Swapping side chains on a nanobody against a DUF177 protein

The target is a DUF177 domain-containing protein from the bacterial candidate phyla, and the sequence used here may be just one domain of it.

Target sequence: MKVDVSKLISKEVSATSEHGLDEEVAIPDRNSAQIQGKVLLTRLDQSILAKFDITASLNLNCDKCLESFREQLPLSFDREYSLVPSDDPEVLAVGDGELDTDLAIAQEVSISLPLQVVCKPDCKGLDPTTGENLNLTEA

Starting nanobody (VHH): QVQLAESGGGLVQPGGSLRLSCSASGGFDGLLYVGWYRQAPGKQRELVASINSRRRGTTNYADSVKGRFTISRDNVEKRVYLEMNNLKPEDTAVYYCNALIDFEFYWGQGTQVTVSS

This is the structural model for those sequences.
Amino acid sequence: MKVDVSKLISKEVSATSEHGLDEEVAIPDRNSAQIQGKVLLTRLDQSILAKFDITASLNLNCDKCLESFREQLPLSFDREYSLVPSDDPEVLAVGDGELDTDLAIAQEVSISLPLQVVCKPDCKGLDPTTGENLNLTEA
Amino acid sequence: QVQLAESGGGLVQPGGSLRLSCSASGGFDGLLYVGWYRQAPGKQRELVASINSRRRGTTNYADSVKGRFTISRDNVEKRVYLEMNNLKPEDTAVYYCNALIDFEFYWGQGTQVTVSS
């Protein structure tokens, strides 16, 4: 989401604004995530500090049984957006009075997922010979 | 409740130096930002120097103090310092520490700096 921060920029240090988030965000190498929650923006002298309190919902494929499942990730994190121009690609920046939340959210979602994604802790996976999903053959 | 304490103010001659210190009663866990502000009699409070708490420790200075003042953070001593060199009479003011800790702002009580011959 692109947030207009021109009013916040004109205010003194300590000024805040709060914005609701209800959007879809592309996650690298994954399906898009549905984002719901809020971001609190705090004006500093050369930056805006963004505090996210969100839930990310996305479809994932289990690495053991290959079935699709829905995962919900409650995420609380903060990111800093520079008001000063920077050539450093790792620096998030406000551009033309707008603060874009998408990259920060996508990065945090990506970091929060485990290296091996499983649909449940006791997933039985696939039969190595037949390829059958052993969770579906319940006895 | 966090309480901030400034120290290091005093009376100095022009060209002299002082080092102000800011500490927090619960330490600086969760520190996000520190600004040093000053207020001279009959004037509005103004930002003098700030330090952002991220790993890079980005600093900002008012034009009137660039090259003379230095803000720094000591993570071991859990203090933020303002080194003031080549002090001038116009630097005379009460200096305040302002800190953002766990998304709440706190102000110190202030310390007087007087530059006079």

The site lies across the target's strands and adjoining loops. It mixes nonpolar side chains (Val13, Leu40, Leu44, Leu49, Val91) with polar ones (Ser14, Thr42, Gln46), a basic Lys51 and the acidic Asp45, Asp78 and Glu80. Residues are numbered sequentially along each chain, not by an antibody scheme.

Every structure and outcome described here is computed, and nothing has been measured. Each variant is built from and compared with the working design, the best one so far, which at first is the starting nanobody.

1. L100T changes a leucine in the binder's CDR3 that only grazes the target's Thr42, Leu44 and Leu49. The swap is predicted to diminish binding sharply. The variant has no reliable position on the target, so its contacts cannot be read. Threonine is shorter and more polar than leucine, and it may leave this largely nonpolar patch poorly covered. Light contact evidently does not mean a residue is free to change. The starting design stays.

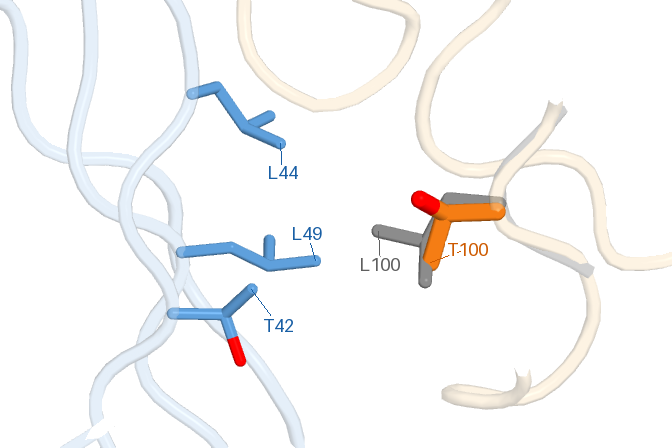
L100T, overlaid on the earlier design's pose, near target Thr42, Leu44 and Leu49, with the old side chain gray, the new one orange and target residues blue. Each close-up shows one of several predicted models, with close polar atoms joined by dashes; the text counts only contacts that most of the models share.

2. N52M/R56K/F105Q alters CDR2 and CDR3 together. The binder's Asn52 hydrogen-bonds to target Glu80, its Arg56 forms a salt bridge with Asp88, and its Phe105 rests against Val13, Ser14 and Thr42. This is a far poorer predicted binder, with no dependable docking arrangement, and it is set aside. Methionine cannot reproduce the hydrogen bond, and glutamine gives up an aromatic surface, while lysine at least keeps the charge. The blame cannot be assigned to any one swap.

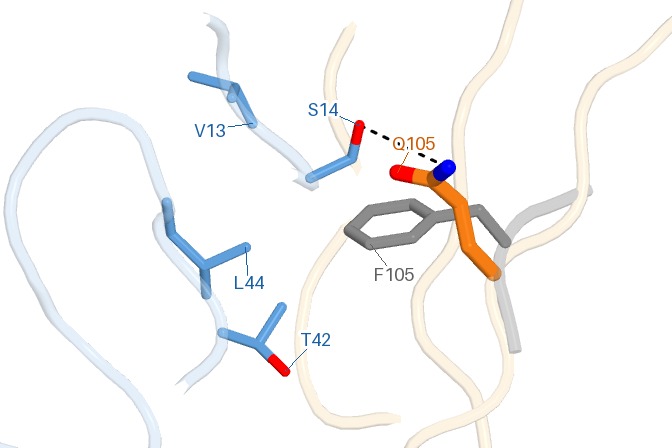
F105Q beside target Val13, Ser14, Thr42 and Leu44.

3. L32E/R54S/F105L touches all three CDRs. The binder's Leu32 lies against target Leu49, Arg54 pairs with Asp78, and Phe105 covers Val13, Ser14 and Thr42. Together the swaps are predicted to destabilize the complex severely, and no clear binding mode emerges. A glutamate facing a leucine, near an already acidic stretch of the target, is a plausible liability. The lost salt bridge or the smaller side chain at 105 could also contribute. The working design is unchanged.

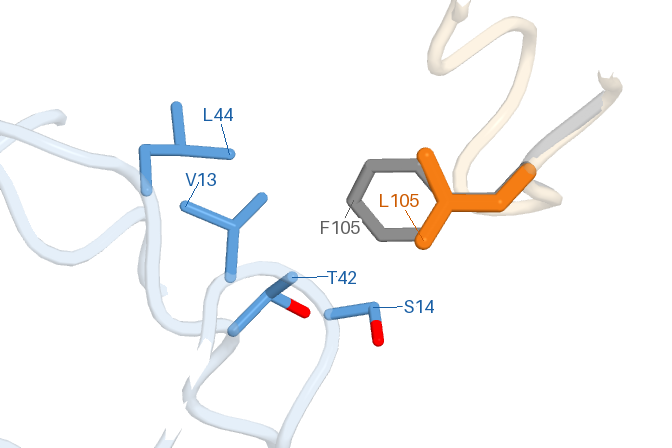
F105L, overlaid on the earlier design's pose, with target Val13, Ser14, Thr42 and Leu44.

4. S50Y/L100T/F105H replaces the binder's Ser50, which hydrogen-bonds to target Asp45, along with Leu100 at the edge of Thr42, Leu44 and Leu49, and Phe105 on Val13, Ser14 and Thr42. The combination is predicted to be very harmful and is dropped. Its placement on the target is uncertain. Because L100T had a similar effect alone, this variant says little about tyrosine at 50 or histidine at 105.

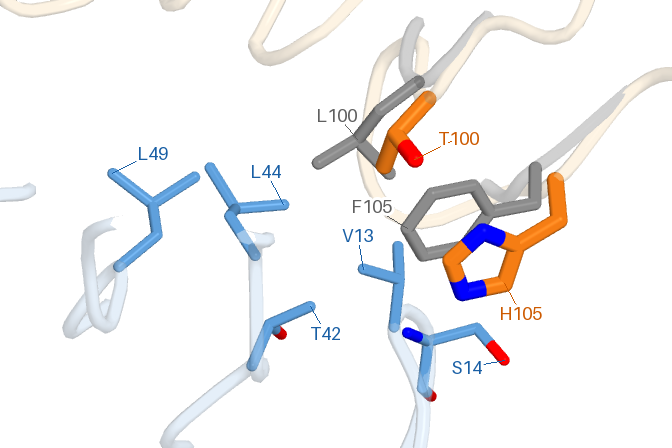
F105H and L100T, overlaid on the earlier design's pose, with target Val13, Ser14, Thr42, Leu44 and Leu49.

5. N52S shortens the CDR2 residue that hydrogen-bonds to target Glu80. This swap is predicted to boost binding, and it is carried forward into the working design. Ser52 makes a hydrogen bond to the same glutamate, so the partner alone does not explain the gain. A compact hydroxyl may reach the carboxylate with better geometry or less crowding than the amide does.

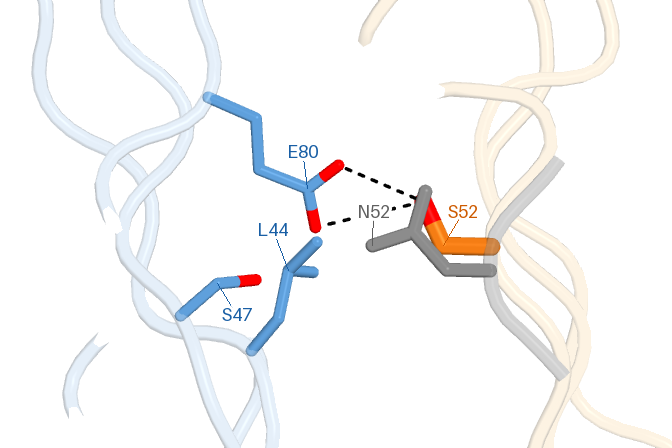
N52S with target Leu44, Ser47 and Glu80.

6. S50H puts a ring in place of the small CDR2 hydroxyl that bonds to target Asp45. Binding is predicted to diminish greatly, so Ser50 stays. The variant does not settle into a trustworthy pose. Histidine can donate a hydrogen bond too, which suggests that the trouble is size. The binder's Tyr33, Leu47 and Asn60 also gather around Asp45 and probably leave little room, a reading consistent with the earlier variant carrying tyrosine here.

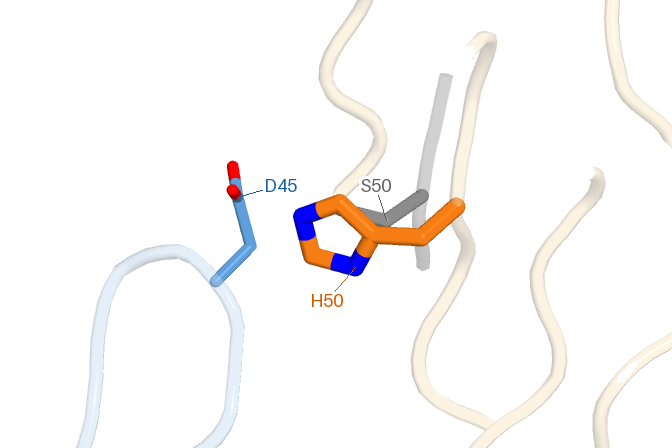
S50H next to target Asp45.

7. Y33K replaces a CDR1 tyrosine that, in the working design, presses against target Val13, Leu44 and Asp45 and also hydrogen-bonds to Asp45. The result is a much poorer predicted binder, with no well-defined interface, and it is not kept. A positive charge near an aspartate can look attractive, but a flexible lysine probably cannot replace a flat ring lying on nonpolar side chains.

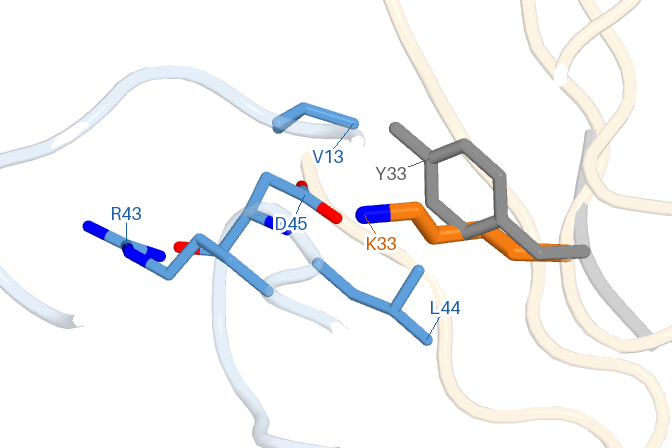
Y33K, overlaid on the earlier design's pose, with target Val13, Arg43, Leu44 and Asp45.

8. L100W enlarges the CDR3 leucine that brushes target Thr42, Leu44 and Leu49. It is predicted to destabilize the complex strongly, leaving the nanobody without a reliable placement. With both a smaller polar residue and a bulky aromatic one faring badly, the likely requirement is a nonpolar side chain of about leucine's size and shape. Leu100 remains.

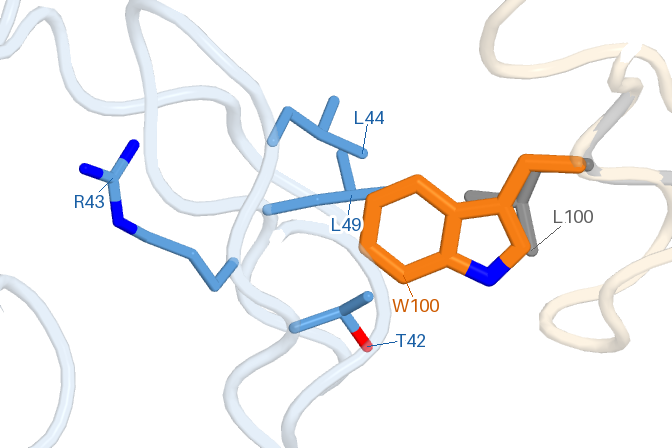
L100W, overlaid on the earlier design's pose, with target Thr42, Arg43, Leu44 and Leu49.

9. R54Y/R55Y/F103I exchanges two CDR2 arginines and a CDR3 phenylalanine. The binder's Arg54 forms a salt bridge with target Asp78 and leans on Glu80, Arg55 touches Val91, and Phe103 spans Leu49, Lys51 and Asp78. The set is predicted to be highly harmful and is discarded. Neither new tyrosine keeps a lasting contact with the target, and Ile103 reaches only Lys51. Losing hold of the acidic strand and Leu49 at once probably explains the decline, though the share of each swap is unknown.

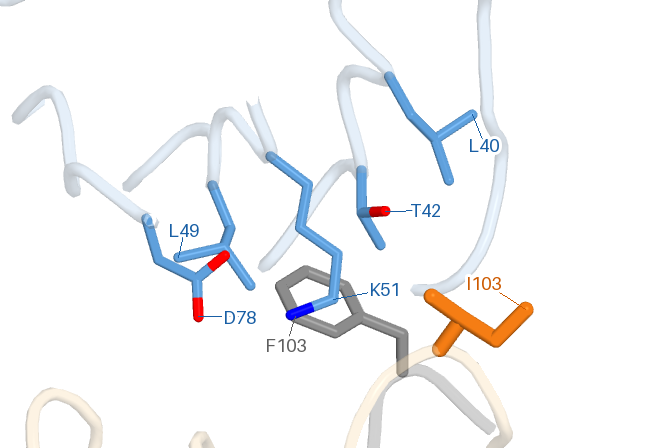
F103I with target Leu40, Thr42, Leu49, Lys51 and Asp78.

10. R54N changes only the binder arginine that pairs with target Asp78 and lies along Glu80. The swap is predicted to be harmless, leaving binding about the same. Asn54 gives up the salt bridge but hydrogen-bonds to Glu80, which may compensate. A positive charge therefore seems dispensable here when another polar contact takes its place. With no clear gain, the working design keeps Arg54.

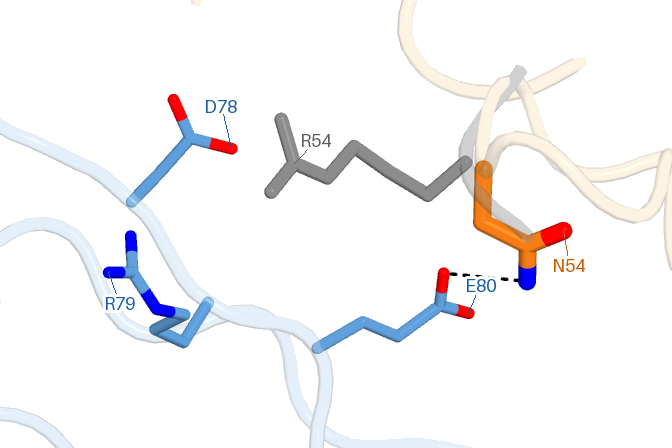
R54N with target Asp78, Arg79 and Glu80.

11. Y33L puts an aliphatic side chain where the binder's tyrosine meets target Val13 and Leu44 and hydrogen-bonds to Asp45. Predicted binding diminishes steeply, and no convincing pose is found. Leucine offers nonpolar surface without a hydrogen bond donor, whereas lysine offered a donor without a broad nonpolar face. The position appears to need both, and Tyr33 is retained.

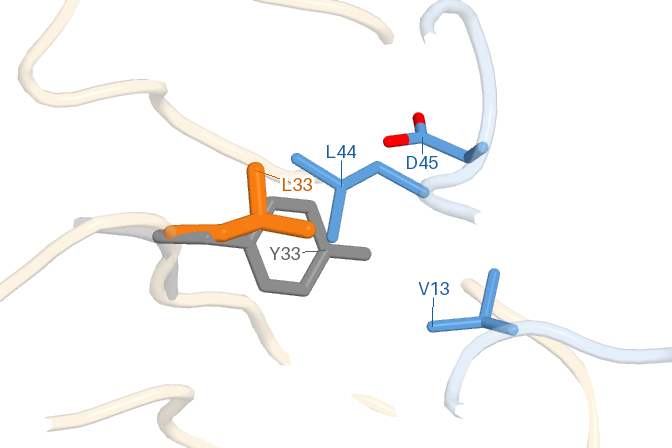
Y33L, overlaid on the earlier design's pose, with target Val13, Leu44 and Asp45.

12. Y33R/S52N/R55L changes the binder's Tyr33, which sits on target Val13, Leu44 and Asp45, returns the Glu80-bonding Ser52 to asparagine, and replaces Arg55 beside Val91. The variant is a far poorer predicted binder and is left behind. Its docking is too uncertain to show contacts. Loss of Tyr33 is the leading suspect, given the single swaps there, but this variant also undoes a favorable change at 52, and R55L is untested alone.

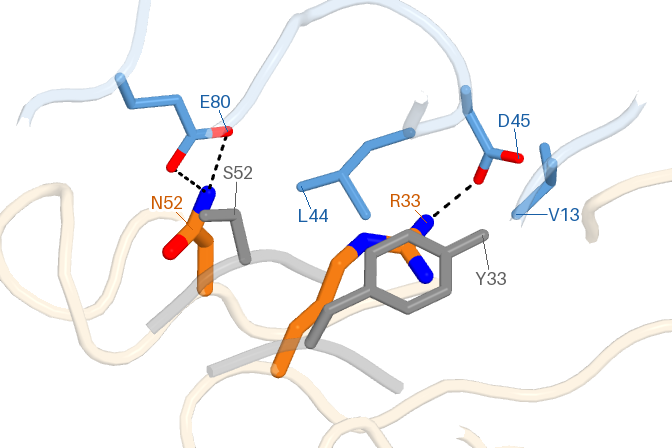
Y33R and S52N with target Val13, Leu44, Asp45 and Glu80.

13. L32F enlarges the CDR1 leucine that rests on target Leu49. This is predicted to diminish binding, clearly though not drastically, and Leu32 stays. Phe32 still touches Leu49 and now reaches Asp78, but the binder loses the hydrogen bond from Tyr33 to Asp45 and the salt bridge from Arg54 to Asp78. The ring seems to nudge its neighbors out of position, so a residue can gain contact while the interface as a whole suffers.

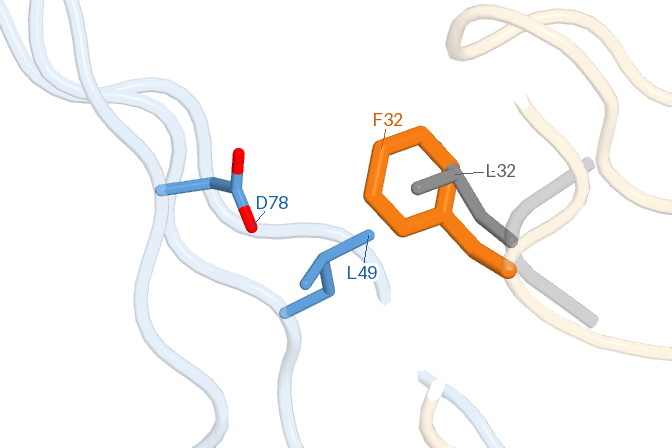
L32F with target Leu49 and Asp78.

14. S53F places an aromatic ring at a CDR2 position that has no persistent contact with the target. The swap is predicted to stabilize the complex, and it joins N52S in the working design. Phe53 makes no lasting contact either, but the neighboring Arg54 now packs against target Asp78. The benefit may be indirect, through the shape of the loop, although the contacts do not establish this.

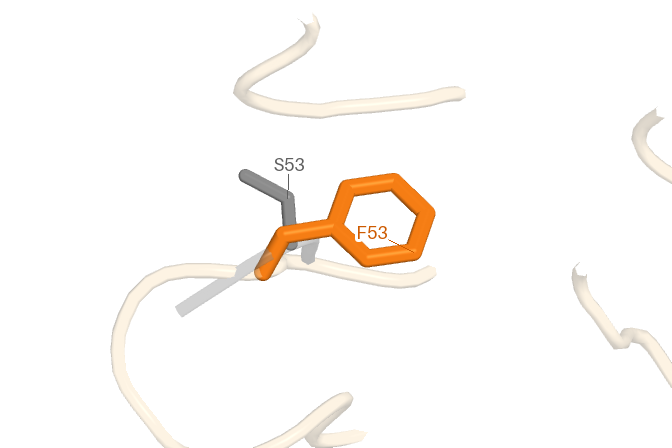
S53F, with no target residue close enough to be drawn.

15. V34T/N98S/F103Y changes the binder's Val34 and Asn98, neither in steady contact with the target, and Phe103, which lies across target Leu49, Lys51 and Asp78. The combination is predicted to be helpful, and all three swaps are kept. Tyr103 preserves the ring's packing and adds a hydrogen bond to Asp78, while Thr34 and Ser98 still make no regular contact. Elsewhere, the binder's Tyr37 meets Val13, and Leu100 settles onto Thr42 and Leu49 as Phe105 lets go of Thr42. The new hydroxyl is an appealing explanation, but the other swaps may help seat the loops, and none is tested alone.

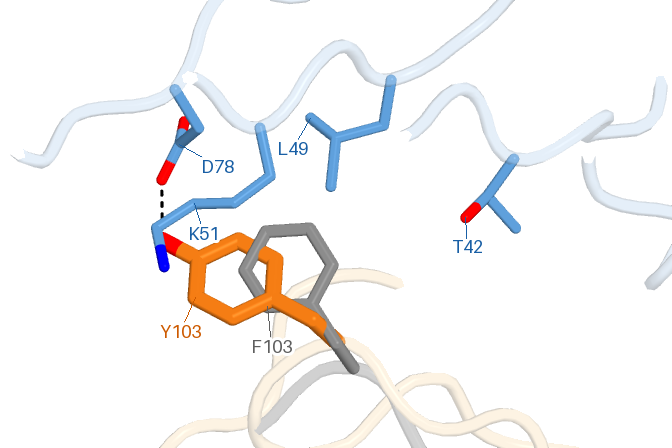
F103Y with target Thr42, Leu49, Lys51 and Asp78.

The best design overall is variant 15, which carries V34T/N52S/S53F/N98S/F103Y. It is a far better predicted binder than the starting nanobody, and its interface is modelled with confidence.

Final sequence: QVQLAESGGGLVQPGGSLRLSCSASGGFDGLLYTGWYRQAPGKQRELVASISFRRRGTTNYADSVKGRFTISRDNVEKRVYLEMNNLKPEDTAVYYCSALIDYEFYWGQGTQVTVSS

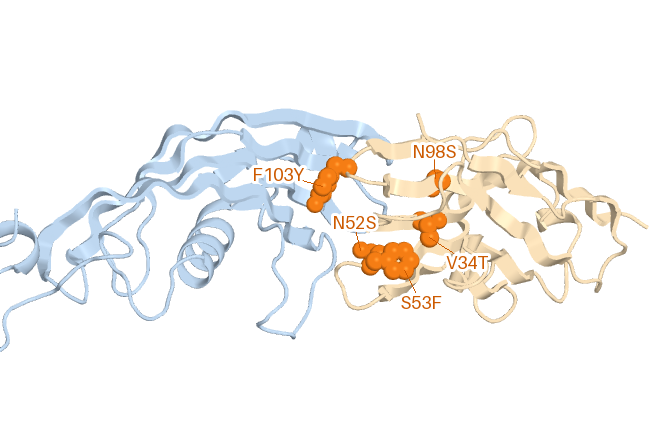
The whole final complex, with the target pale blue, the binder pale orange and the side chains that differ from the start as orange spheres.

Against this target, the predictions favor a close fit around Asp45. The binder's Tyr33 supplies a ring against Leu44 and a hydrogen bond to Asp45, and a small Ser50 bonds to the same aspartate. In the framework, Leu47 packs against Asp45 and Asn60 bonds to both Asp45 and Gln46, though neither is varied here.

On the target's acidic strand, the predictions favor hydrogen bond donors: serine at binder position 52 for Glu80, and arginine or, about equally, asparagine at 54. The surface formed by the target's Thr42 and Leu49 suits medium-sized nonpolar side chains, with leucine preferred at binder positions 32 and 100. The best design also has an aromatic Tyr103 across Leu49, Lys51 and Asp78, and Phe105 over Val13, Ser14 and Leu44, although these two positions are only ever changed alongside others. Phe53 is favored despite lying off the contact surface.

The predictions argue against replacing Tyr33 with a charged or aliphatic residue, adding bulk at 32, 50 or 100, or making 100 small and polar.